Researcher: The target is autophagy-related protein 8: MSSFKSEYPFEKRKAESERICSQFENRVPVICERAEKSDIPEVDRRKYLVPADLTVGQFVYVIRRRIKLPAEKAIFIFVNDTLPPTAALMFAVYQEHKDKDGFLYVKYSGENTFGSEENQ

The starting minibinder is: NKKKKEESEDYEEVEEEEEEEEEEDPEAKKIYKLLKKEYQALKKKKGKSKKQEQILRIAEQALVQPISALRNPKNLKFFLKLIRLILKLQ

Computed backbone of the complex, before any changes:
């Protein structure tokens, strides 16, 4: 599903994440990609080295800056199709949700599931 | 310059940087405070359903958006709908 996953074989992705984790003990490797249905801008780069002690809420701010999102537009991030707690550390999210290849996959969208027909 | 590129060839290194400046908007602040109040009330409940947990996570990410996001009528309607939904679930 991830564009990054479709572009690179598992063994290469796993070797890369292992290399990054061995080099940067206080960082977690994150692949951040726009959700397919979103109307907000795409990031220029999908690969991020995120401080392990950064909160999810702080990471949202980082993504806003990277895509230069106008202040009047909202952005939501998803991990495994769920919204992680904003007070959670990215390290905790990584440990719980990292892929078998060693990357944490994050999607962002200008829309949330609240407006979907599933919800009401 | 070159040292930064050599350390993370294709990676964006994230730094903890300056916090956002908040603009003064009394009406938007009232809506933020109301959403936060109802969020905290729902958060305290025990035995929450999967839907209640999902709504809590949505409210949390709404609360980290800049206050100026409420200048957009779509976002204002979303905040108000979220508040109403939380009230129904309590």
């Amino acid at each position: 599903m991830s564009s990054f996953k479709s572009e690179y074989p598992f063994e290469k992705r796993k070797a890369e994440s292992e290399r990054i984790c061995s080099q940067f003990e206080n960082r977690v490797p994150v692949i951040c990609e726009r959700a397919e249905k979103s109307d907000i801008p795409e990031v220029d780069r999908r690969k991020y080295l995120v401080p392990a002690d950064l909160t999810v809420g702080q990471f949202v701010y980082v993504i806003r800056r990277r895509i230069k999102l106008p202040a009047e537009k909202a952005i939501f991030i998803f991990v495994n199709d769920t919204l992680p707690p904003t007070a959670a550390l990215m390290f905790a999210v990584y440990q719980e949700h990292k892929d078998k290849d060693g990357f944490l996959y994050v999607k962002y969208s200008g829309e949330n599931t609240f407006g979907s027909e599933e919800n009401q | 310059n070159k040292k930064k590129k050599e350390e993370s060839e294709d990676y964006e290194e994230v730094e903890e940087e300056e916090e956002e400046e908040e603009e003064e908007d009394p009406e938007a602040k009232k809506i933020y405070k109301l959403l936060k109040k109802e969020y905290q009330a729902l958060k305290k409940k025990k035995g929450k359903s999967k839907k209640q947990e999902q709504i809590l996570r949505i409210a949390e990410q709404a609360l980290v958006q800049p206050i100026s996001a409420l200048r957009n009528p779509k976002n204002l309607k979303f905040f108000l709908k979220l508040i109403r939904l939380i009230l129904k679930l309590q």

Where do they meet?

Modeller: An acidic binder loop runs along the target's Lys47 to Pro51, while binder helices cover a second patch around target Phe76, Leu83 and Phe114. All structures and changes in binding here are computed, not measured.

Researcher: Take D10S+P66S. Binder Asp10 grazes target Arg45 and Lys47, and binder Pro66 rests against target Arg64 and Ala71. Does this mutant outperform the starting design?

Modeller: No, it is predicted to underperform, so the start remains the running best. No reliable bound arrangement emerges. Proline may hold its loop in shape, but the swaps aren't separated.

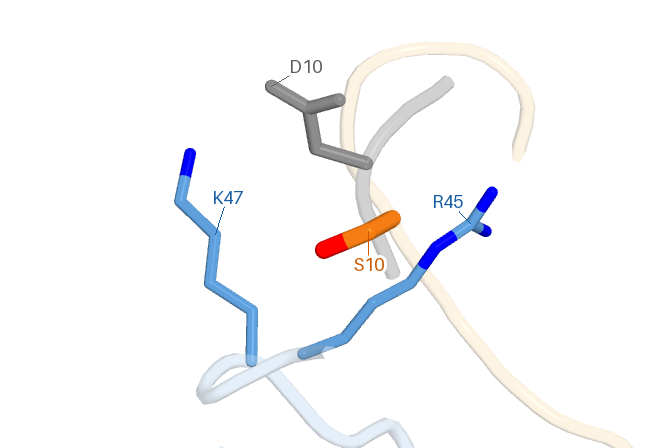
D10S near target Arg45 and Lys47, overlaid on the earlier pose, with the old side chain gray, the new orange and target residues blue. The close-ups each come from a single predicted structure, whose polar contacts are dashed; the description keeps to bonds found in a majority of the models.

Researcher: In E7K+Y11F+E13V, binder Glu7 has no lasting contact and Glu13 touches target Leu49. Binder Tyr11 sits among target Ile20, Leu49 and Phe103, hydrogen-bonding to target Glu16. Is binding worse?

Modeller: No, it is predicted to be about the same, and nothing is kept. Binder Phe11 loses the hydrogen bond but fills the same pocket and adds target Pro29, so the ring probably matters more than the hydroxyl.

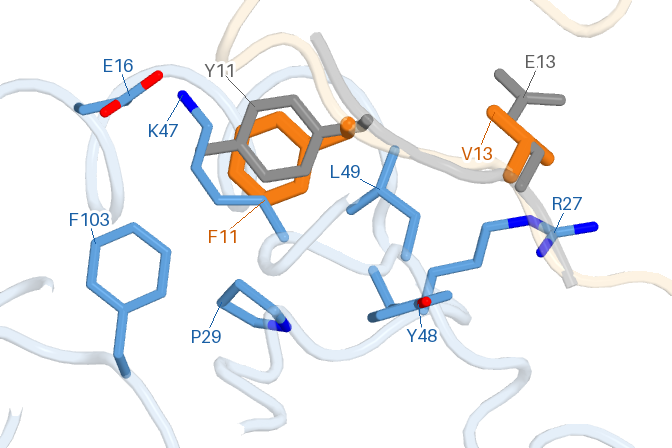
Y11F and E13V with target Glu16, Pro29, Leu49 and Phe103.

Researcher: Next is E12D+S68A. Binder Glu12 pairs its backbone with target Lys47 and Leu49 and forms a salt bridge to target Arg66. Binder Ser68 touches target Ala71. Would this mutant be preferred?

Modeller: Yes, it is predicted to bind far better and becomes the running best. Both new residues keep the old contacts, which leaves the gain unexplained. A shorter acid may move less, and alanine favors helices.

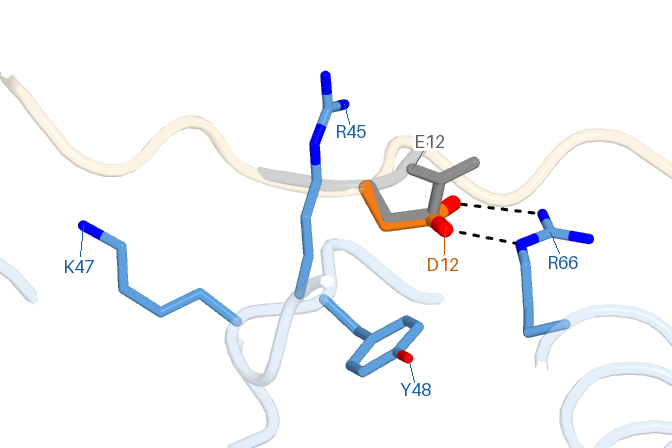
E12D with target Lys47, Tyr48 and Arg66.

Researcher: Predict the consequence of K5R+E7I+E19P+I58V. Binder Lys5 and Glu7 have no regular partners, Glu19 brushes target Tyr61, and binder Ile58 touches target Phe114.

Modeller: Probably stronger engagement, so the swaps carry forward. Binder Ile7 meets target Phe4 and Tyr8, and binder Arg5 hydrogen-bonds to that tyrosine through its backbone. Binder Pro19 lies against target Tyr61, and binder Val58 adds target Leu83. More buried nonpolar surface is a plausible shared cause.

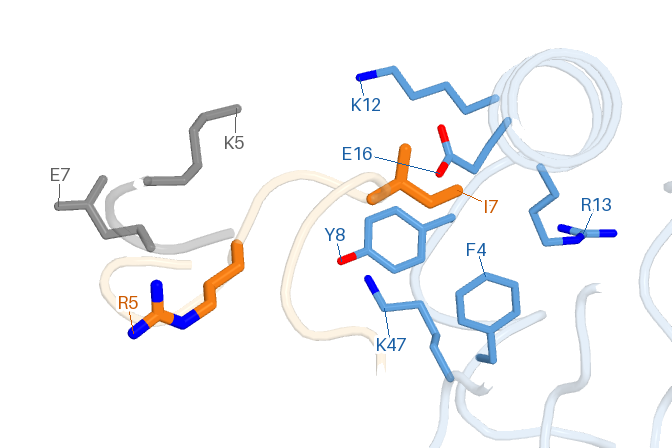
E7I and K5R near target Phe4, Tyr8 and Lys47, with the old binder overlaid on the new pose.

Researcher: Binder Ser8 skims target Glu16, Arg19 and Lys47, and binder Val64 touches target Thr86. Should I worry that S8L+V64I wrecks binding?

Modeller: No, it should enhance it, giving a new running best. Binder Leu8 finds target Phe24 and binder Ile64 also reaches target Val60, though binder Arg5 and Ile7 leave target Tyr8. The larger nonpolar side chains probably cover these greasy spots better.

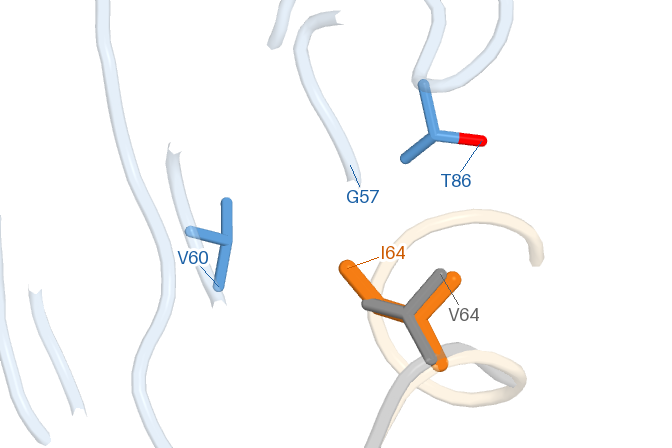
V64I with target Gly57, Val60 and Thr86.

Researcher: Now E15F+P19F+Q54Y+N75H. Binder Glu15 forms a salt bridge with target Arg27, and binder Pro19 touches target Tyr61. Binder Gln54 is free, and Asn75 hydrogen-bonds to target Glu72's backbone. Does it outperform the running best?

Modeller: No, it is predicted to underperform and is dropped. Binder Tyr54 gains target Leu83, Thr113 and Phe114, but the Arg27 bridge and Glu72 bond disappear. Those polar losses may outweigh the added contact.

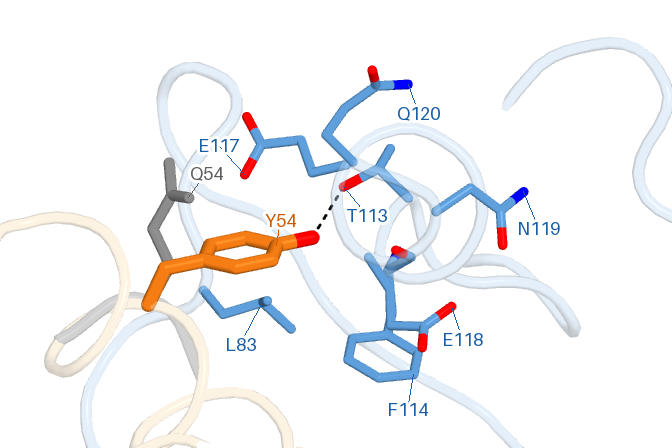
Q54Y with target Leu83, Thr113 and Phe114.

Researcher: E15S+P66V replaces binder Glu15, the partner of target Arg27, and binder Pro66, beside target Arg64 and Ala71. Is this a worse binder?

Modeller: Yes, far worse in the prediction, so it is discarded. Neither new residue holds on to the target, and binder Glu17 and Glu18 lose contacts with target Tyr61. The missing charge, a looser loop or both could be responsible.

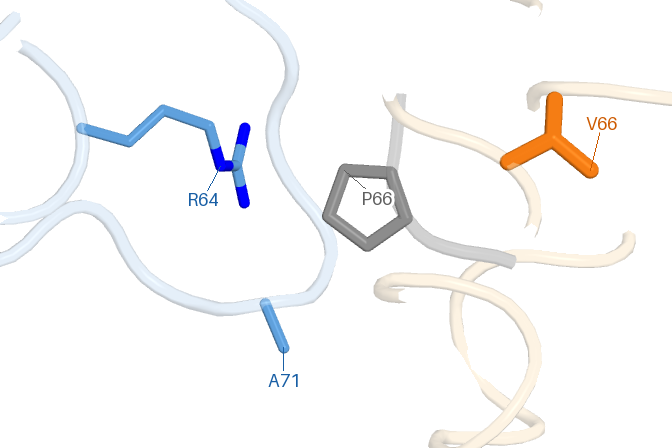
P66V with target Arg64 and Ala71.

Researcher: Consider E9N+E13V+E16P. Binder Glu9 grazes target Arg45, and binder Glu13 grazes target Arg27 and Leu49. Binder Glu16 touches target Leu54 and hydrogen-bonds to target Gln58. Would this be preferred?

Modeller: Yes, it is predicted to bind better and becomes the running best. Binder Asn9 makes a backbone hydrogen bond to target Arg45, while binder Val13 stays marginal. Binder Pro16 keeps target Leu54 without the Gln58 bond, and may stiffen the loop helpfully.

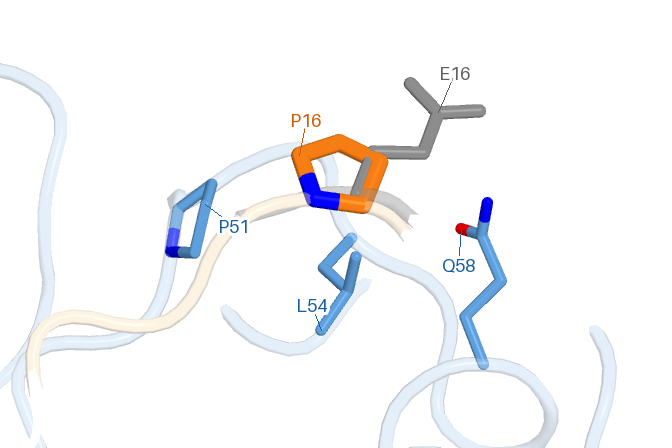
E16P with target Pro51, Leu54 and Gln58.

Researcher: What follows from L8I+K51R+Q54L? Binder Leu8 touches target Phe24, while binder Lys51 and Gln54 have no consistent contact.

Modeller: Probably no change in engagement, so the running best stays. Binder Ile8 still meets target Phe24, which seems to accept either shape. Binder Arg51 remains free, and Leu54 only brushes the target.

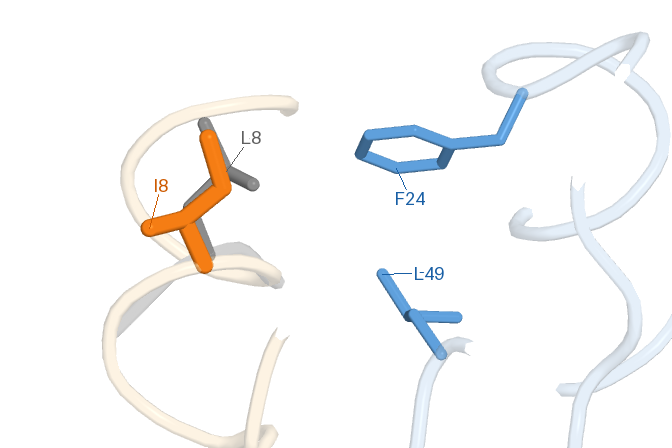
L8I with target Phe24 and Leu49.

Researcher: Binder Lys45 is unengaged, Phe78 touches target Phe76 and Asn112, and binder Leu82 skims target Phe114. Could K45M+F78L+L82I ruin binding?

Modeller: It is predicted to leave binding alone, and isn't kept. Binder Leu78 loses target Asn112 but retains target Phe76, so a ring seems unnecessary there. The other swaps add no contacts.

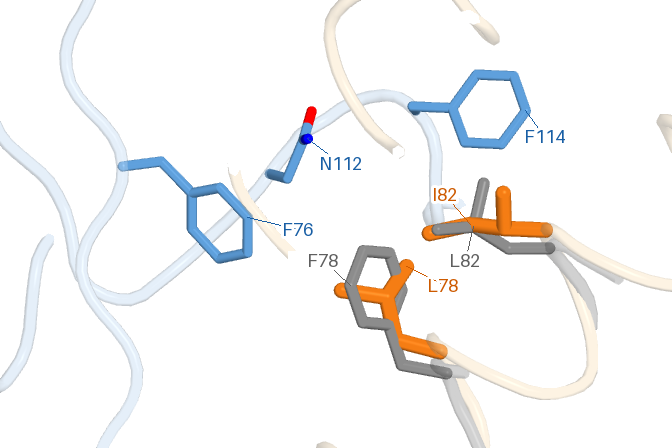
F78L and L82I with target Phe76, Asn112 and Phe114.

Researcher: D10G+F78L+L82I repeats the swaps facing target Phe76 and Phe114. It also removes binder Asp10, which bridges to target Lys47 but lies near target Glu16. Does it beat the running best?

Modeller: No, predicted performance is on par, so it is set aside. Binder Gly10 loses an attraction and a repulsion, which may cancel. Binder Ile7 also leaves target Ile20 and Phe24, while binder Arg5 finds target Asp44.

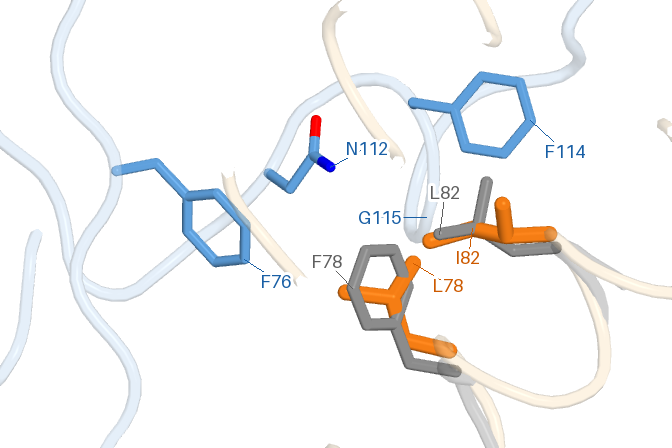
F78L and L82I with target Phe76, Phe114 and Gly115.

Researcher: In I64L+L82I, binder Ile64 rests on target Val60 and Thr86, and binder Leu82 skims target Phe114. Is binding worse?

Modeller: No, it is modelled as about the same, and the running best stands. Binder Leu64 keeps both partners and adds target Gly57, while binder Ile82 loses touch. Either isomer apparently suits position 64.

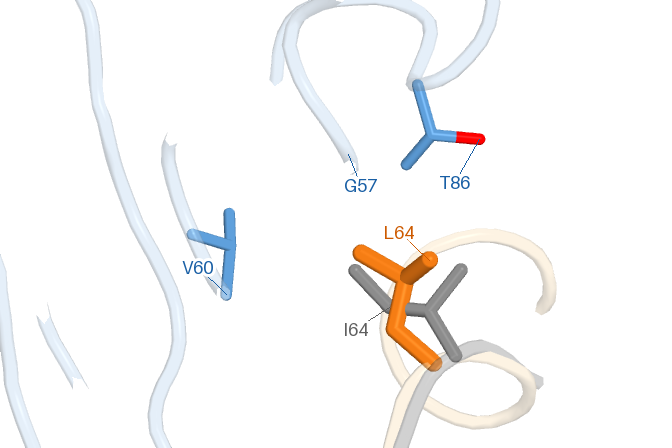
I64L with target Gly57, Val60 and Thr86.

Researcher: Q54L+I64L changes the free binder Gln54 along with that same isoleucine over target Val60 and Thr86. Would it be preferred?

Modeller: No, neither design is predicted to bind better, so nothing carries forward. Binder Leu64 sits as in the previous mutant, and Leu54 only grazes target Leu83 and Glu118, probably burying little.

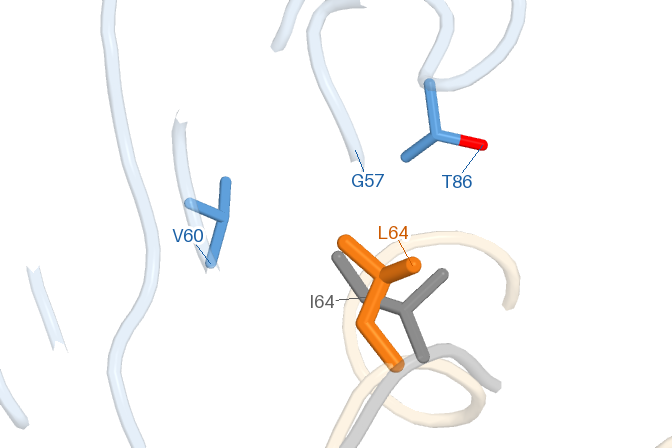
I64L beside target Gly57, Val60 and Thr86.

Researcher: Predict the effect of D10G+L85E. Binder Asp10 sits between target Lys47 and Glu16, and binder Leu85 touches target Phe114.

Modeller: Probably no change in engagement, and the running best stays. Binder Gly10 again gives up the salt bridge. Binder Glu85 still touches target Phe114, suggesting an edge exposed enough to tolerate charge.

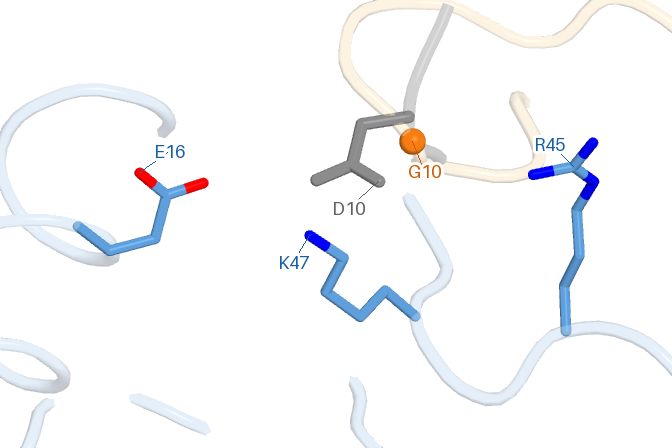
D10G with target Glu16, Arg45 and Lys47.

Researcher: D12Y+R57W+I64N+P66W replaces binder Asp12, which bridges to target Arg66, and binder Arg57, against target Leu83 and Pro85. Binder Ile64 covers target Val60, and binder Pro66 meets target Arg64. Should I worry?

Modeller: Yes, binding is predicted to worsen greatly, and the mutant is dropped. There is no trustworthy complex to read contacts from. Lost charge, added bulk and a polar group over valine are all possible causes.

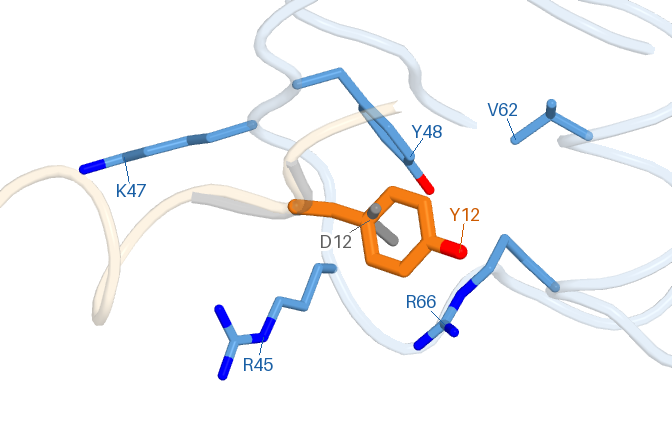
D12Y with target Lys47, Tyr48 and Arg66.

Researcher: In L8R+Q61V+A69T, binder Leu8 touches target Phe24. Binder Gln61 lies against target Phe76, Leu83 and Thr86 and hydrogen-bonds to target Ile77's backbone. Binder Ala69 shares a backbone bond with target Ala71. Does it outperform the running best?

Modeller: No, it is predicted to underperform badly and is discarded. Binder Val61 loses the Ile77 bond and Thr86 contact, binder Arg8 scarcely reaches target Phe24, and binder Thr69 keeps its bond. The first two swaps are the likelier causes, though neither is isolated.

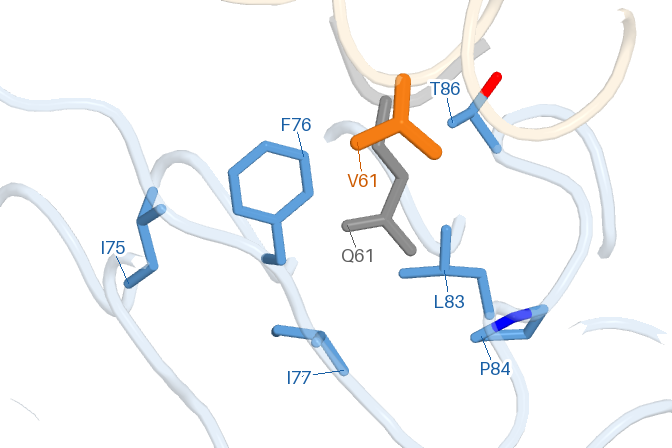
Q61V with target Phe76, Ile77, Leu83 and Thr86.

Researcher: Which design is best overall?

Modeller: The one combining E12D+S68A, K5R+E7I+E19P+I58V, S8L+V64I and E9N+E13V+E16P. It is predicted to bind far better than the start, with a confidently modelled interface.

Its sequence is: NKKKREILNDYDVVEPEEPEEEEEDPEAKKIYKLLKKEYQALKKKKGKSKKQEQILRVAEQALIQPIAALRNPKNLKFFLKLIRLILKLQ

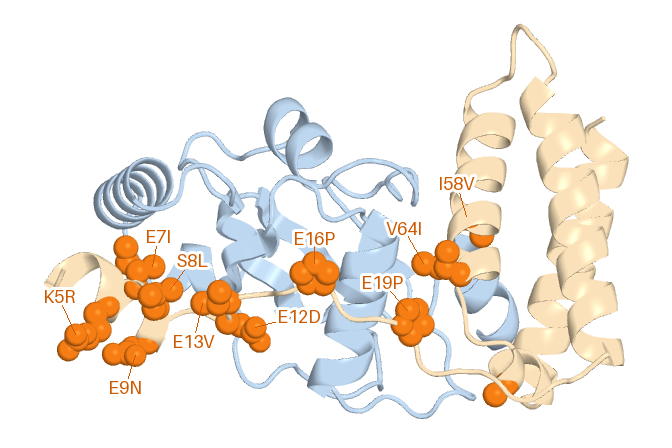
The final complex, with the target pale blue, the binder pale orange and side chains that differ from the start as orange spheres.

Researcher: What does this target want from a binder?

Modeller: The predictions favor a loop paired with the backbone of target Lys47 and Leu49. It carries an aromatic ring at binder position 11 and a nonpolar anchor at 14, though that valine is never varied. Acids at binder 12 and 15 face target Arg66 and Arg27, and prolines fit at 16 and 19.

They also favor nonpolar side chains at binder 7 and 8 beside target Phe24, at 58 against target Leu83 and Phe114, and at 64 over target Val60. Binder Gln61 supplies a hydrogen bond to the target's backbone, and Pro66 probably shapes the loop after it.

Avoid replacing binder Gln61 or Pro66, removing the acids at 12 and 15, or putting polar groups at 8 and 64. Every mutant combines swaps, so these position-by-position preferences remain inferences.